Minibinder design against 14 kDa phosphohistidine phosphatase

The target was the metazoan 14 kDa phosphohistidine phosphatase.

Target sequence: MAGAALSRVPAVQIDGDGVFKYVLLRVRGPGAPAKDVVRGHAWAEYHADLLERTAEELARHGLSCECLGGGRLSHRPEERKIHVYGYSVGFGRADHAVTTEKLKAEYPDYEITWADEGY

Starting binder sequence: GLSREEVEELEVELRYIRSLLRRLVGMPRLPFEILVSRYLELVGDLRAGRSRRLPERVERFRRRVERAVAAQ

In silico complex, binder last:
Amino acid sequence: MAGAALSRVPAVQIDGDGVFKYVLLRVRGPGAPAKDVVRGHAWAEYHADLLERTAEELARHGLSCECLGGGRLSHRPEERKIHVYGYSVGFGRADHAVTTEKLKAEYPDYEITWADEGY
Amino acid sequence: GLSREEVEELEVELRYIRSLLRRLVGMPRLPFEILVSRYLELVGDLRAGRSRRLPERVERFRRRVERAVAAQ
Repeated sequence: MAGAALSRVPAVQIDGDGVFKYVLLRVRGPGAPAKDVVRGHAWAEYHADLLERTAEELARHGLSCECLGGGRLSHRPEERKIHVYGYSVGFGRADHAVTTEKLKAEYPDYEITWADEGY
Repeated sequence: GLSREEVEELEVELRYIRSLLRRLVGMPRLPFEILVSRYLELVGDLRAGRSRRLPERVERFRRRVERAVAAQ
């Protein structure tokens, strides 16, 4: 069932340290509600790179996605902090409050903050 | 940074790329959105003066869009 494939898609995949671009993506499959996921990596020169890589991976499992916007993450594991901010010129600003709630679920001992400002 | 002449040349290049993107009307939505997003980020970098390797990045992107047009 496509619902099983969707449930195996991680809610959060981000680099463990550093400052990097991120996107909030809505993943869809047949027979199940959509799932919103966070993807952020320093290798991404553009927000579109994150979308492209993720869309290719999802397509191999019969899943699709769309970009709900982007920004940047500052991940400081030694301080147990993440800051979510900025926007994607091409896709707009993600709802950083949504991203933050997903990050809190993944990093329950962290101080996680967000702001609409910055780039 | 870029000289006034270099900025003007890149503006011409980006307008050309935009014209190529308009020719991709039959392309699936997601691949097309990826190209449009990269275009918009390059335009934003030029306007904001974020010029690091911008001529090379624009040329590389132009070639990618040209290949997409040729493949249809």

All structures and binding effects described here were predicted by computation, and none was measured.

Step 1. S37N was predicted to be neutral. Binder Ser37, in helix 2, had rested against target Phe91. The longer asparagine also reached target Gly90 and made a hydrogen bond to the Phe91 backbone, a natural pairing for a side-chain amide and an exposed loop. The extra contacts brought no clear advantage, and the starting binder remained the best design so far.

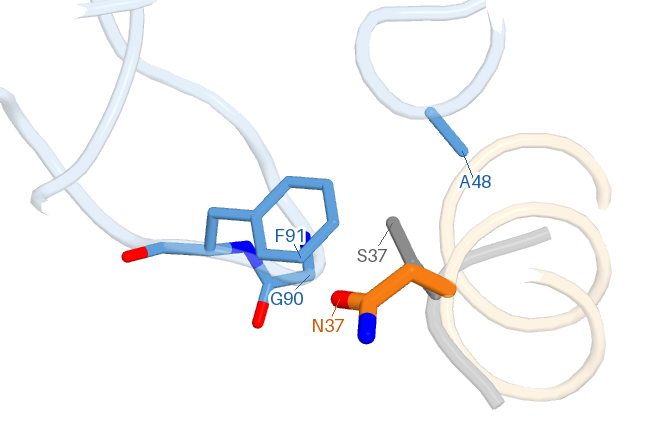
S37N beside target Ala48, Gly90 and Phe91, with the old side chain in gray, the new one in orange and target residues in blue. Here and below, any dashes link polar atoms that lie close in one sampled model; some don't hold up in repeat predictions, and the text doesn't count them.

Step 2. V25R+L30M+S37L came out behind the starting binder in the prediction. Binder Val25, in a loop, had no lasting target contact, while Leu30 and Ser37 in helix 2 had met target Leu51 and Phe91, respectively. The variant could not be placed reliably on the target. Leucine may have crowded the Phe91 loop, but no single substitution could be blamed.

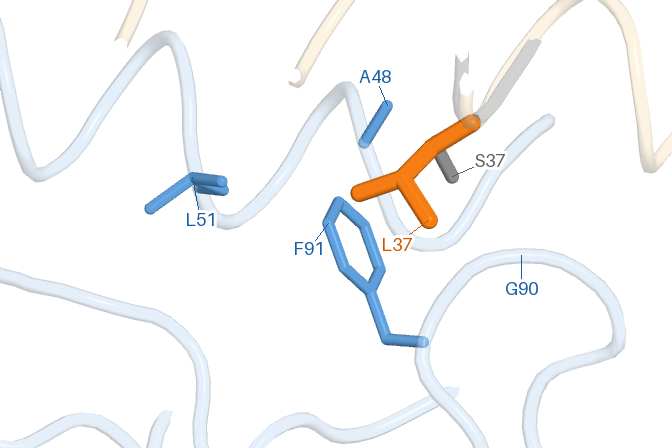
S37L near target Ala48, Leu51, Gly90 and Phe91, with the variant overlaid on the earlier design's pose.

Step 3. Predicted affinity was lower with R15A+L40Q+E59A. Of these binder residues, only Leu40 in helix 2 had consistently touched the target, at Gly90; Arg15 lay in helix 1 and Glu59 in helix 3. Glutamine put a polar group in place of that nonpolar contact, but without a dependable model of the complex the cause stayed open.

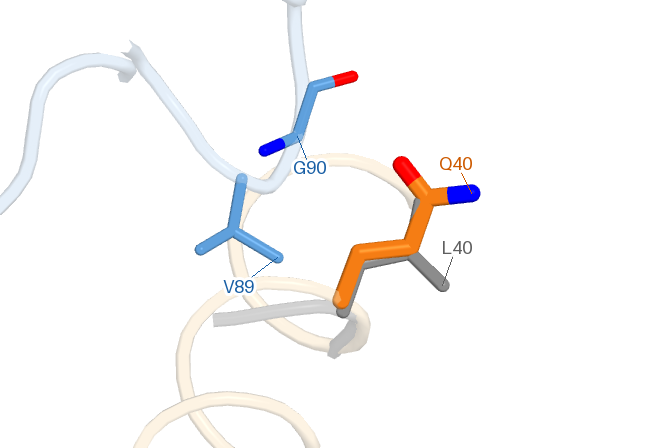
L40Q next to target Val89 and Gly90.

Step 4. L30I was predicted to be deleterious. Binder Leu30 had lain against target Leu51, and the isoleucine variant had no trustworthy bound arrangement. Isoleucine is the same size as leucine but branches closer to the backbone, so shape or helix preference may have mattered here as well as hydrophobicity.

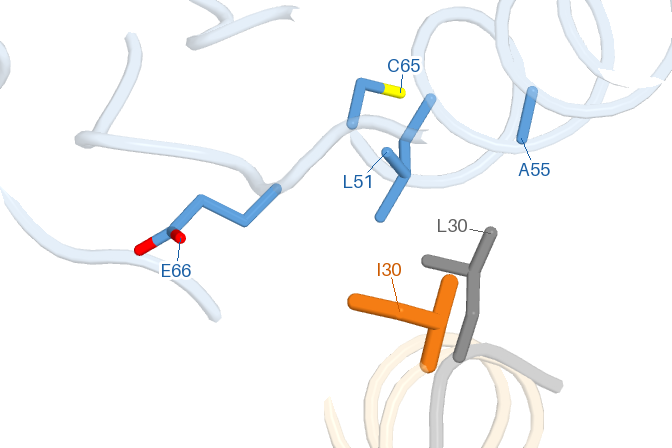
L30I among target Leu51, Ala55, Cys65 and Glu66.

Step 5. S37N+L42D+G44S gave a large predicted gain and became the best design so far. All three substitutions lay in helix 2. Binder Leu42 had simply leaned on target Tyr46, whereas Asp42 kept that contact and added a hydrogen bond, as a carboxylate readily does with tyrosine. Binder Ser44 made a new contact with target Val89, and Asn37 spanned target Gly90 and Phe91. Binder Arg18 gained a hydrogen bond to the Gly90 backbone, while binder Ile34, Leu40 and Arg64 each lost a contact. This step alone could not divide the credit.

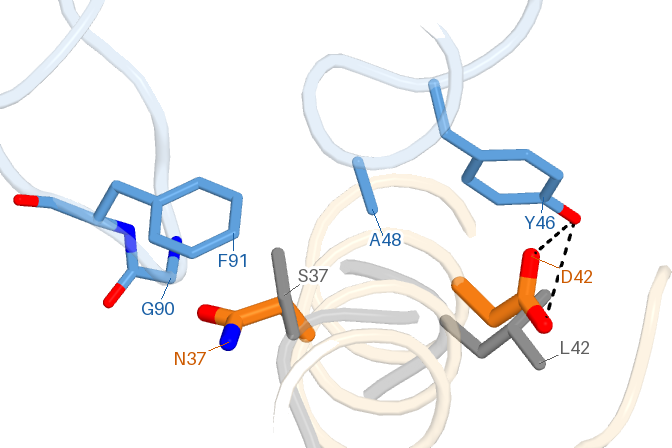
S37N and L42D with target Tyr46, Ala48, Gly90 and Phe91.

Step 6. D42L came out far behind the best design so far in the prediction. The restored binder leucine still touched target Tyr46 but could not hydrogen-bond to it. The hydrogen bonds from binder Arg18 to target Gly90 and from binder Glu41 to the target His47 side chain also disappeared. Because Asn37 and Ser44 stayed in place, this reversal isolated Asp42 as an important contributor, probably through its bond to Tyr46.

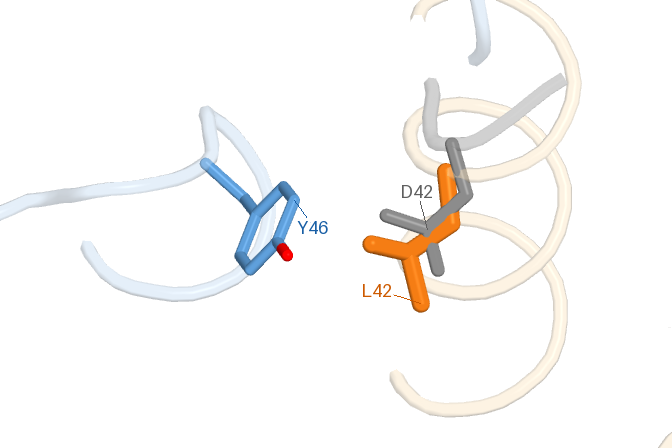
D42L beside target Tyr46.

Step 7. L30I+D42Y+R50I was predicted to be strongly damaging. Binder Ile30 kept the contact with target Leu51. Binder Tyr42 lay against target Tyr46 without the aspartate's hydrogen bond, and Ile50, in a binder loop, gave up the arginine's contact with target Tyr119. The missing bond echoed step 6, although any of the three substitutions could have contributed.

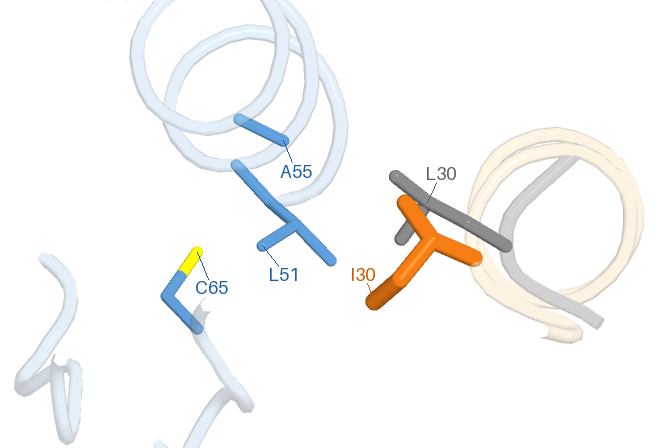
L30I near target Leu51, Ala55 and Cys65.

Step 8. E13S produced a large predicted loss. Neither glutamate nor serine at this position in binder helix 1 made a persistent target contact. Elsewhere, binder Arg53 lost a salt bridge with target Glu45, and binder Arg57 gained a hydrogen bond to target Tyr46. These shifts did not readily explain so large an effect; serine, a poorer helix former, may have unsettled the binder's fold.

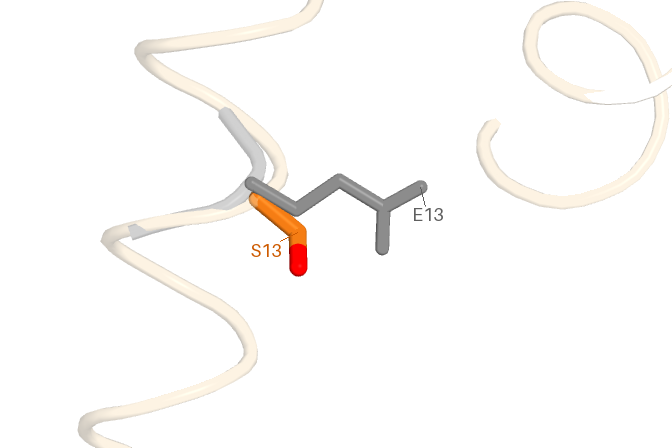
E13S, with no target residue near enough to be drawn.

Step 9. Predicted affinity was much higher with E33A, which joined S37N+L42D+G44S in the best design so far. Binder Glu33 in helix 2 had touched target Phe91, whereas alanine had no regular target partner. Binder Arg57 settled against target Glu45 and Tyr46, though also near the like-charged target Lys21, and binder Arg18 and Arg53 each lost a polar contact. Removing a carboxylate from beside an aromatic ring may have helped, as may alanine's preference for helices.

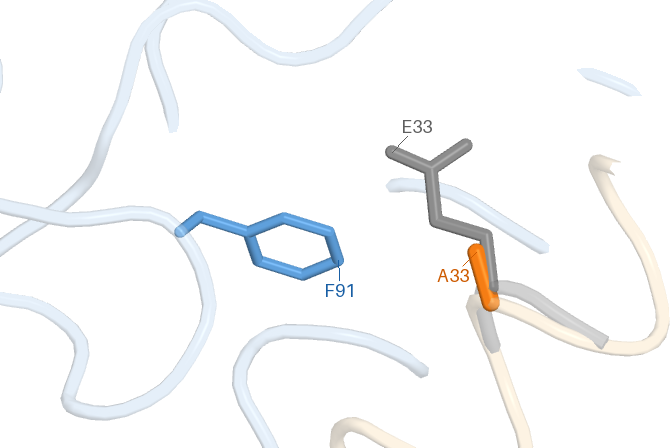
E33A beside target Phe91.

Step 10. R50W fell behind the new best design so far in the prediction. Like arginine, tryptophan in this binder loop lay against target Tyr119. Binder Asp45 gained a hydrogen bond to that tyrosine, but binder Asn37 lost its bond to the target Phe91 backbone. An aromatic surface apparently did not make up for arginine's charge or flexibility.

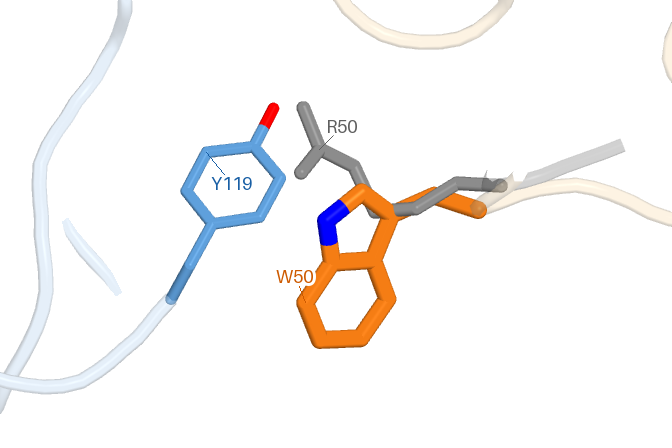
R50W next to target Tyr119.

Step 11. I34E+L40E+R50L was predicted to be highly deleterious. Binder Ile34 in helix 2 had rested on target Glu52, so Glu34 brought two negative charges together. Binder Glu40 only grazed target Val89, and binder Leu50 still met target Tyr119. Binder Asn37 lost its hold on target Phe91, although binder Asp45 formed salt bridges with target Lys21 and Arg72. Repulsion at Glu52 was a plausible cause, but it was not isolated.

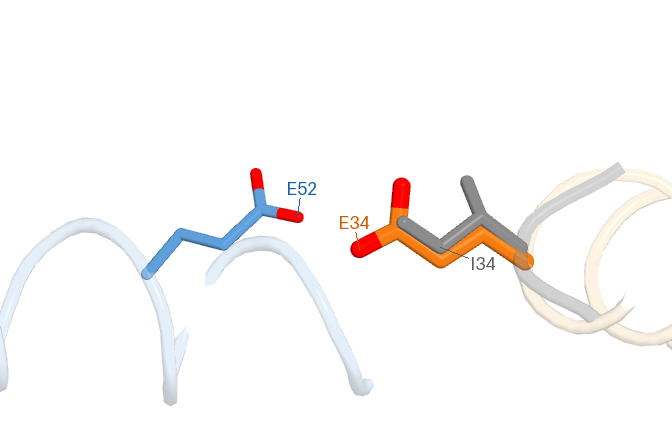
I34E near target Glu52, with the old binder overlaid on the new pose.

Step 12. N37W+R50W+R57I led to much lower predicted affinity. Binder Asn37 had fitted against target Gly90 and Phe91, and binder Arg57 had touched target Glu45 and hydrogen-bonded to target Tyr46. No reliable complex emerged for the variant. Tryptophan may have been too bulky at position 37, and isoleucine has no polar side-chain group to replace arginine's. R50W had already been unfavorable alone, but the three effects could not be separated.

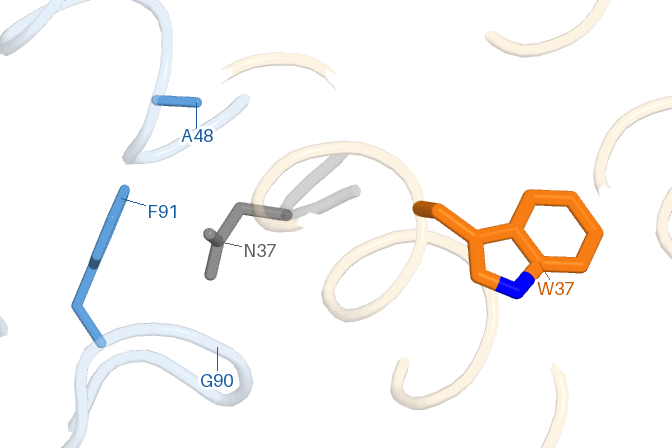
N37W near target Ala48, Gly90 and Phe91, with the variant superimposed on the earlier design's pose.

Step 13. R50M was a predicted loss. Binder Met50 preserved the contact with target Tyr119, and binder Glu41 added a close contact with target His47, so the contacts did not explain the result. Methionine is long and flexible but uncharged. Together with R50W, this suggested that arginine's charged tip mattered beyond simply covering the tyrosine.

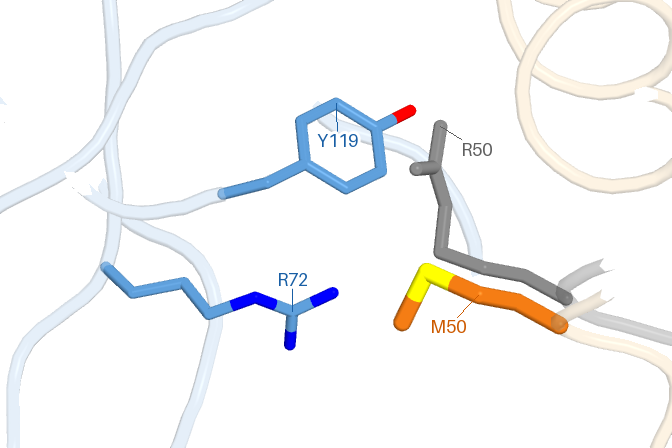
R50M with target Arg72 and Tyr119.

Step 14. N37T came out far behind in the prediction. Binder Asn37 had touched target Gly90 and Phe91 and hydrogen-bonded to the Phe91 backbone; with threonine, the binder's placement was uncertain. Shortness alone seemed an unlikely cause, since serine had matched asparagine in the starting binder. Threonine's branch next to the backbone may have suited this helical position poorly.

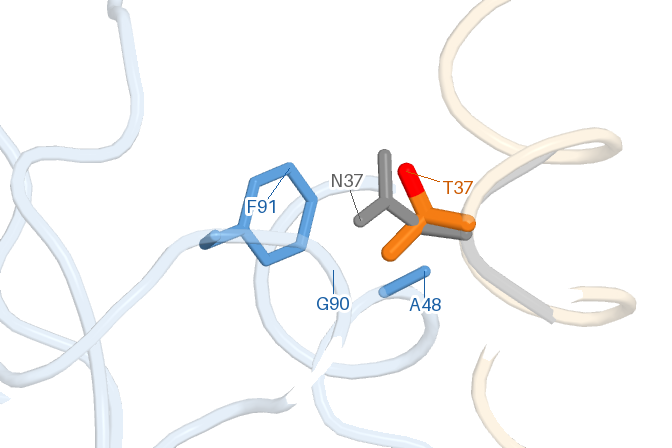
N37T beside target Ala48, Gly90 and Phe91.

Step 15. I34N was predicted to be tolerated, with no clear change, and was not carried forward. The side chain at binder position 34 moved its contact from target Glu52 to Ala48. Binder Arg38 also reached Ala48 and binder Arg57 added a backbone hydrogen bond to target Tyr46, while binder Leu30 left target Leu51 and binder Asn37 lost its hydrogen bond. These changes may have balanced, and a hydrophobic residue did not appear essential here.

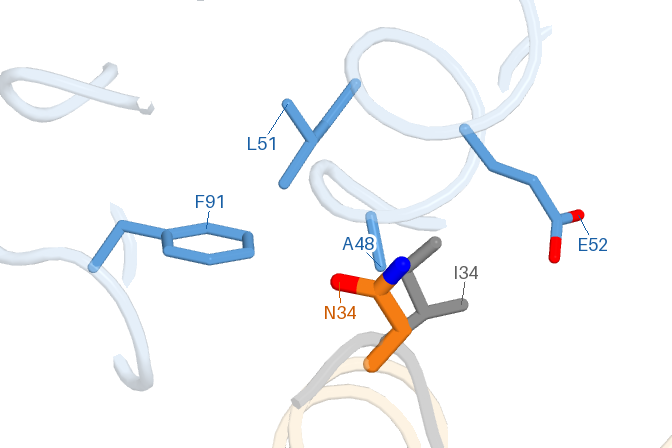
I34N among target Ala48, Leu51, Glu52 and Phe91.

Step 16. A large predicted loss followed I34K+E41I+R60K. Binder Glu41 in helix 2 had formed a salt bridge with target Lys21, lain against target Tyr46, and hydrogen-bonded to both the backbone and side chain of target His47. Binder Arg60 in helix 3 had paired with target Glu45. The variant sat differently on the target, and none of its new residues kept a stable contact. Losing Glu41's polar network was a likely cause, though it was not tested alone.

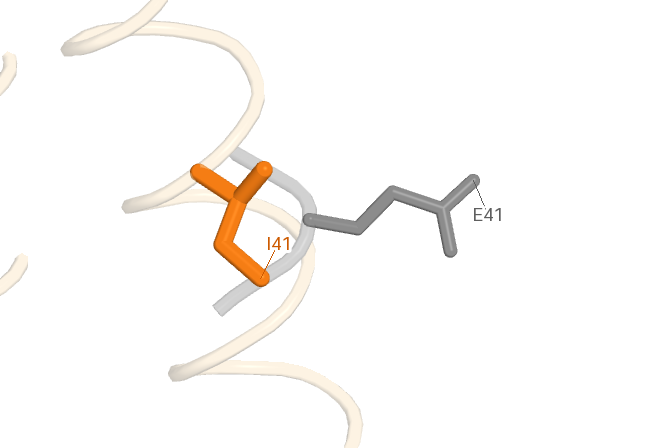
E41I with the old binder superimposed on the new pose and no target residue close enough to draw.

Step 17. N37V was predicted to be severely damaging. Binder Val37 touched target Ala48 as well as Gly90 and Phe91, but its side chain could not hydrogen-bond to the Phe91 backbone. Binder Arg57 lost its packing against target Tyr46, and binder Arg64 its salt bridge with target Glu52. Valine branches as threonine does, which again suggested that this shape fitted poorly.

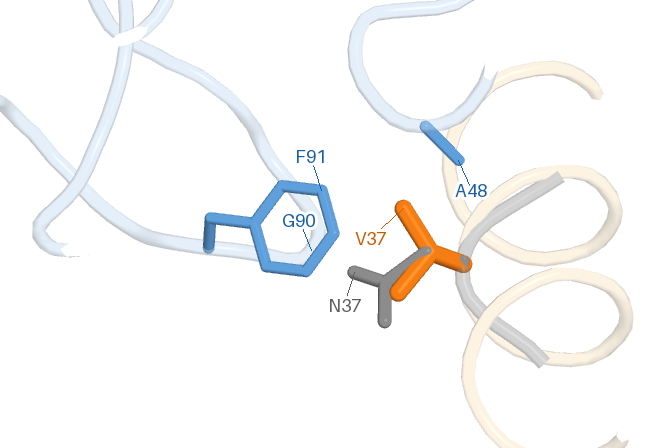
N37V next to target Ala48, Gly90 and Phe91.

The best design overall was that of step 9, carrying E33A+S37N+L42D+G44S. Its predicted affinity was much higher than the starting binder's, and its interface was modelled with confidence.

Final binder sequence: GLSREEVEELEVELRYIRSLLRRLVGMPRLPFAILVNRYLEDVSDLRAGRSRRLPERVERFRRRVERAVAAQ

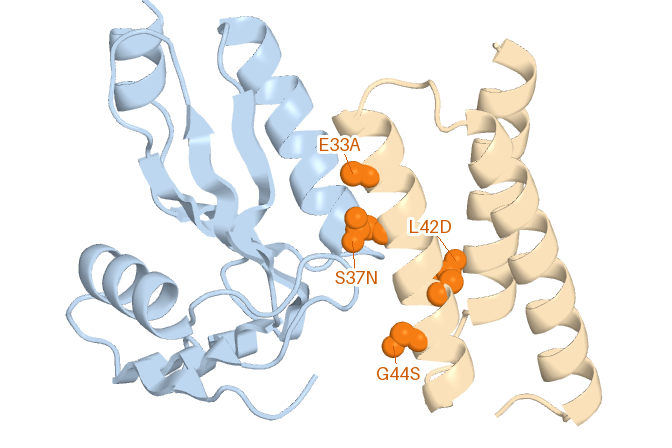
The whole final complex, with the target in pale blue, the binder in pale orange and side chains that differ from the start as orange spheres.

The predictions favored a binder whose helix 2 offered polar groups to the target's loops. They favored aspartate at binder position 42 for target Tyr46, and retained Glu41 for target Lys21, Tyr46 and His47. Binder position 37 suited a small, polar side chain without a branch next to the backbone, asparagine or serine, facing target Phe91. Alanine was preferred to glutamate at binder position 33, and arginine to tryptophan or methionine at position 50, against target Tyr119. Around this core, binder Arg38, Arg60 and Arg64 paired with target Asp49, Glu45 and Glu52, and binder Leu30, Ser44 and Arg57 met target Leu51, Val89 and Tyr46, respectively. Binder position 34 accepted isoleucine or asparagine.

The predictions disfavored threonine or valine at binder position 37, leucine at 42, isoleucine at 30 and, away from the interface, serine at 13. Bulky residues at 37, a negative charge at 34 and removal of the carboxylate at 41 also looked best avoided, although that evidence came only from combined substitutions.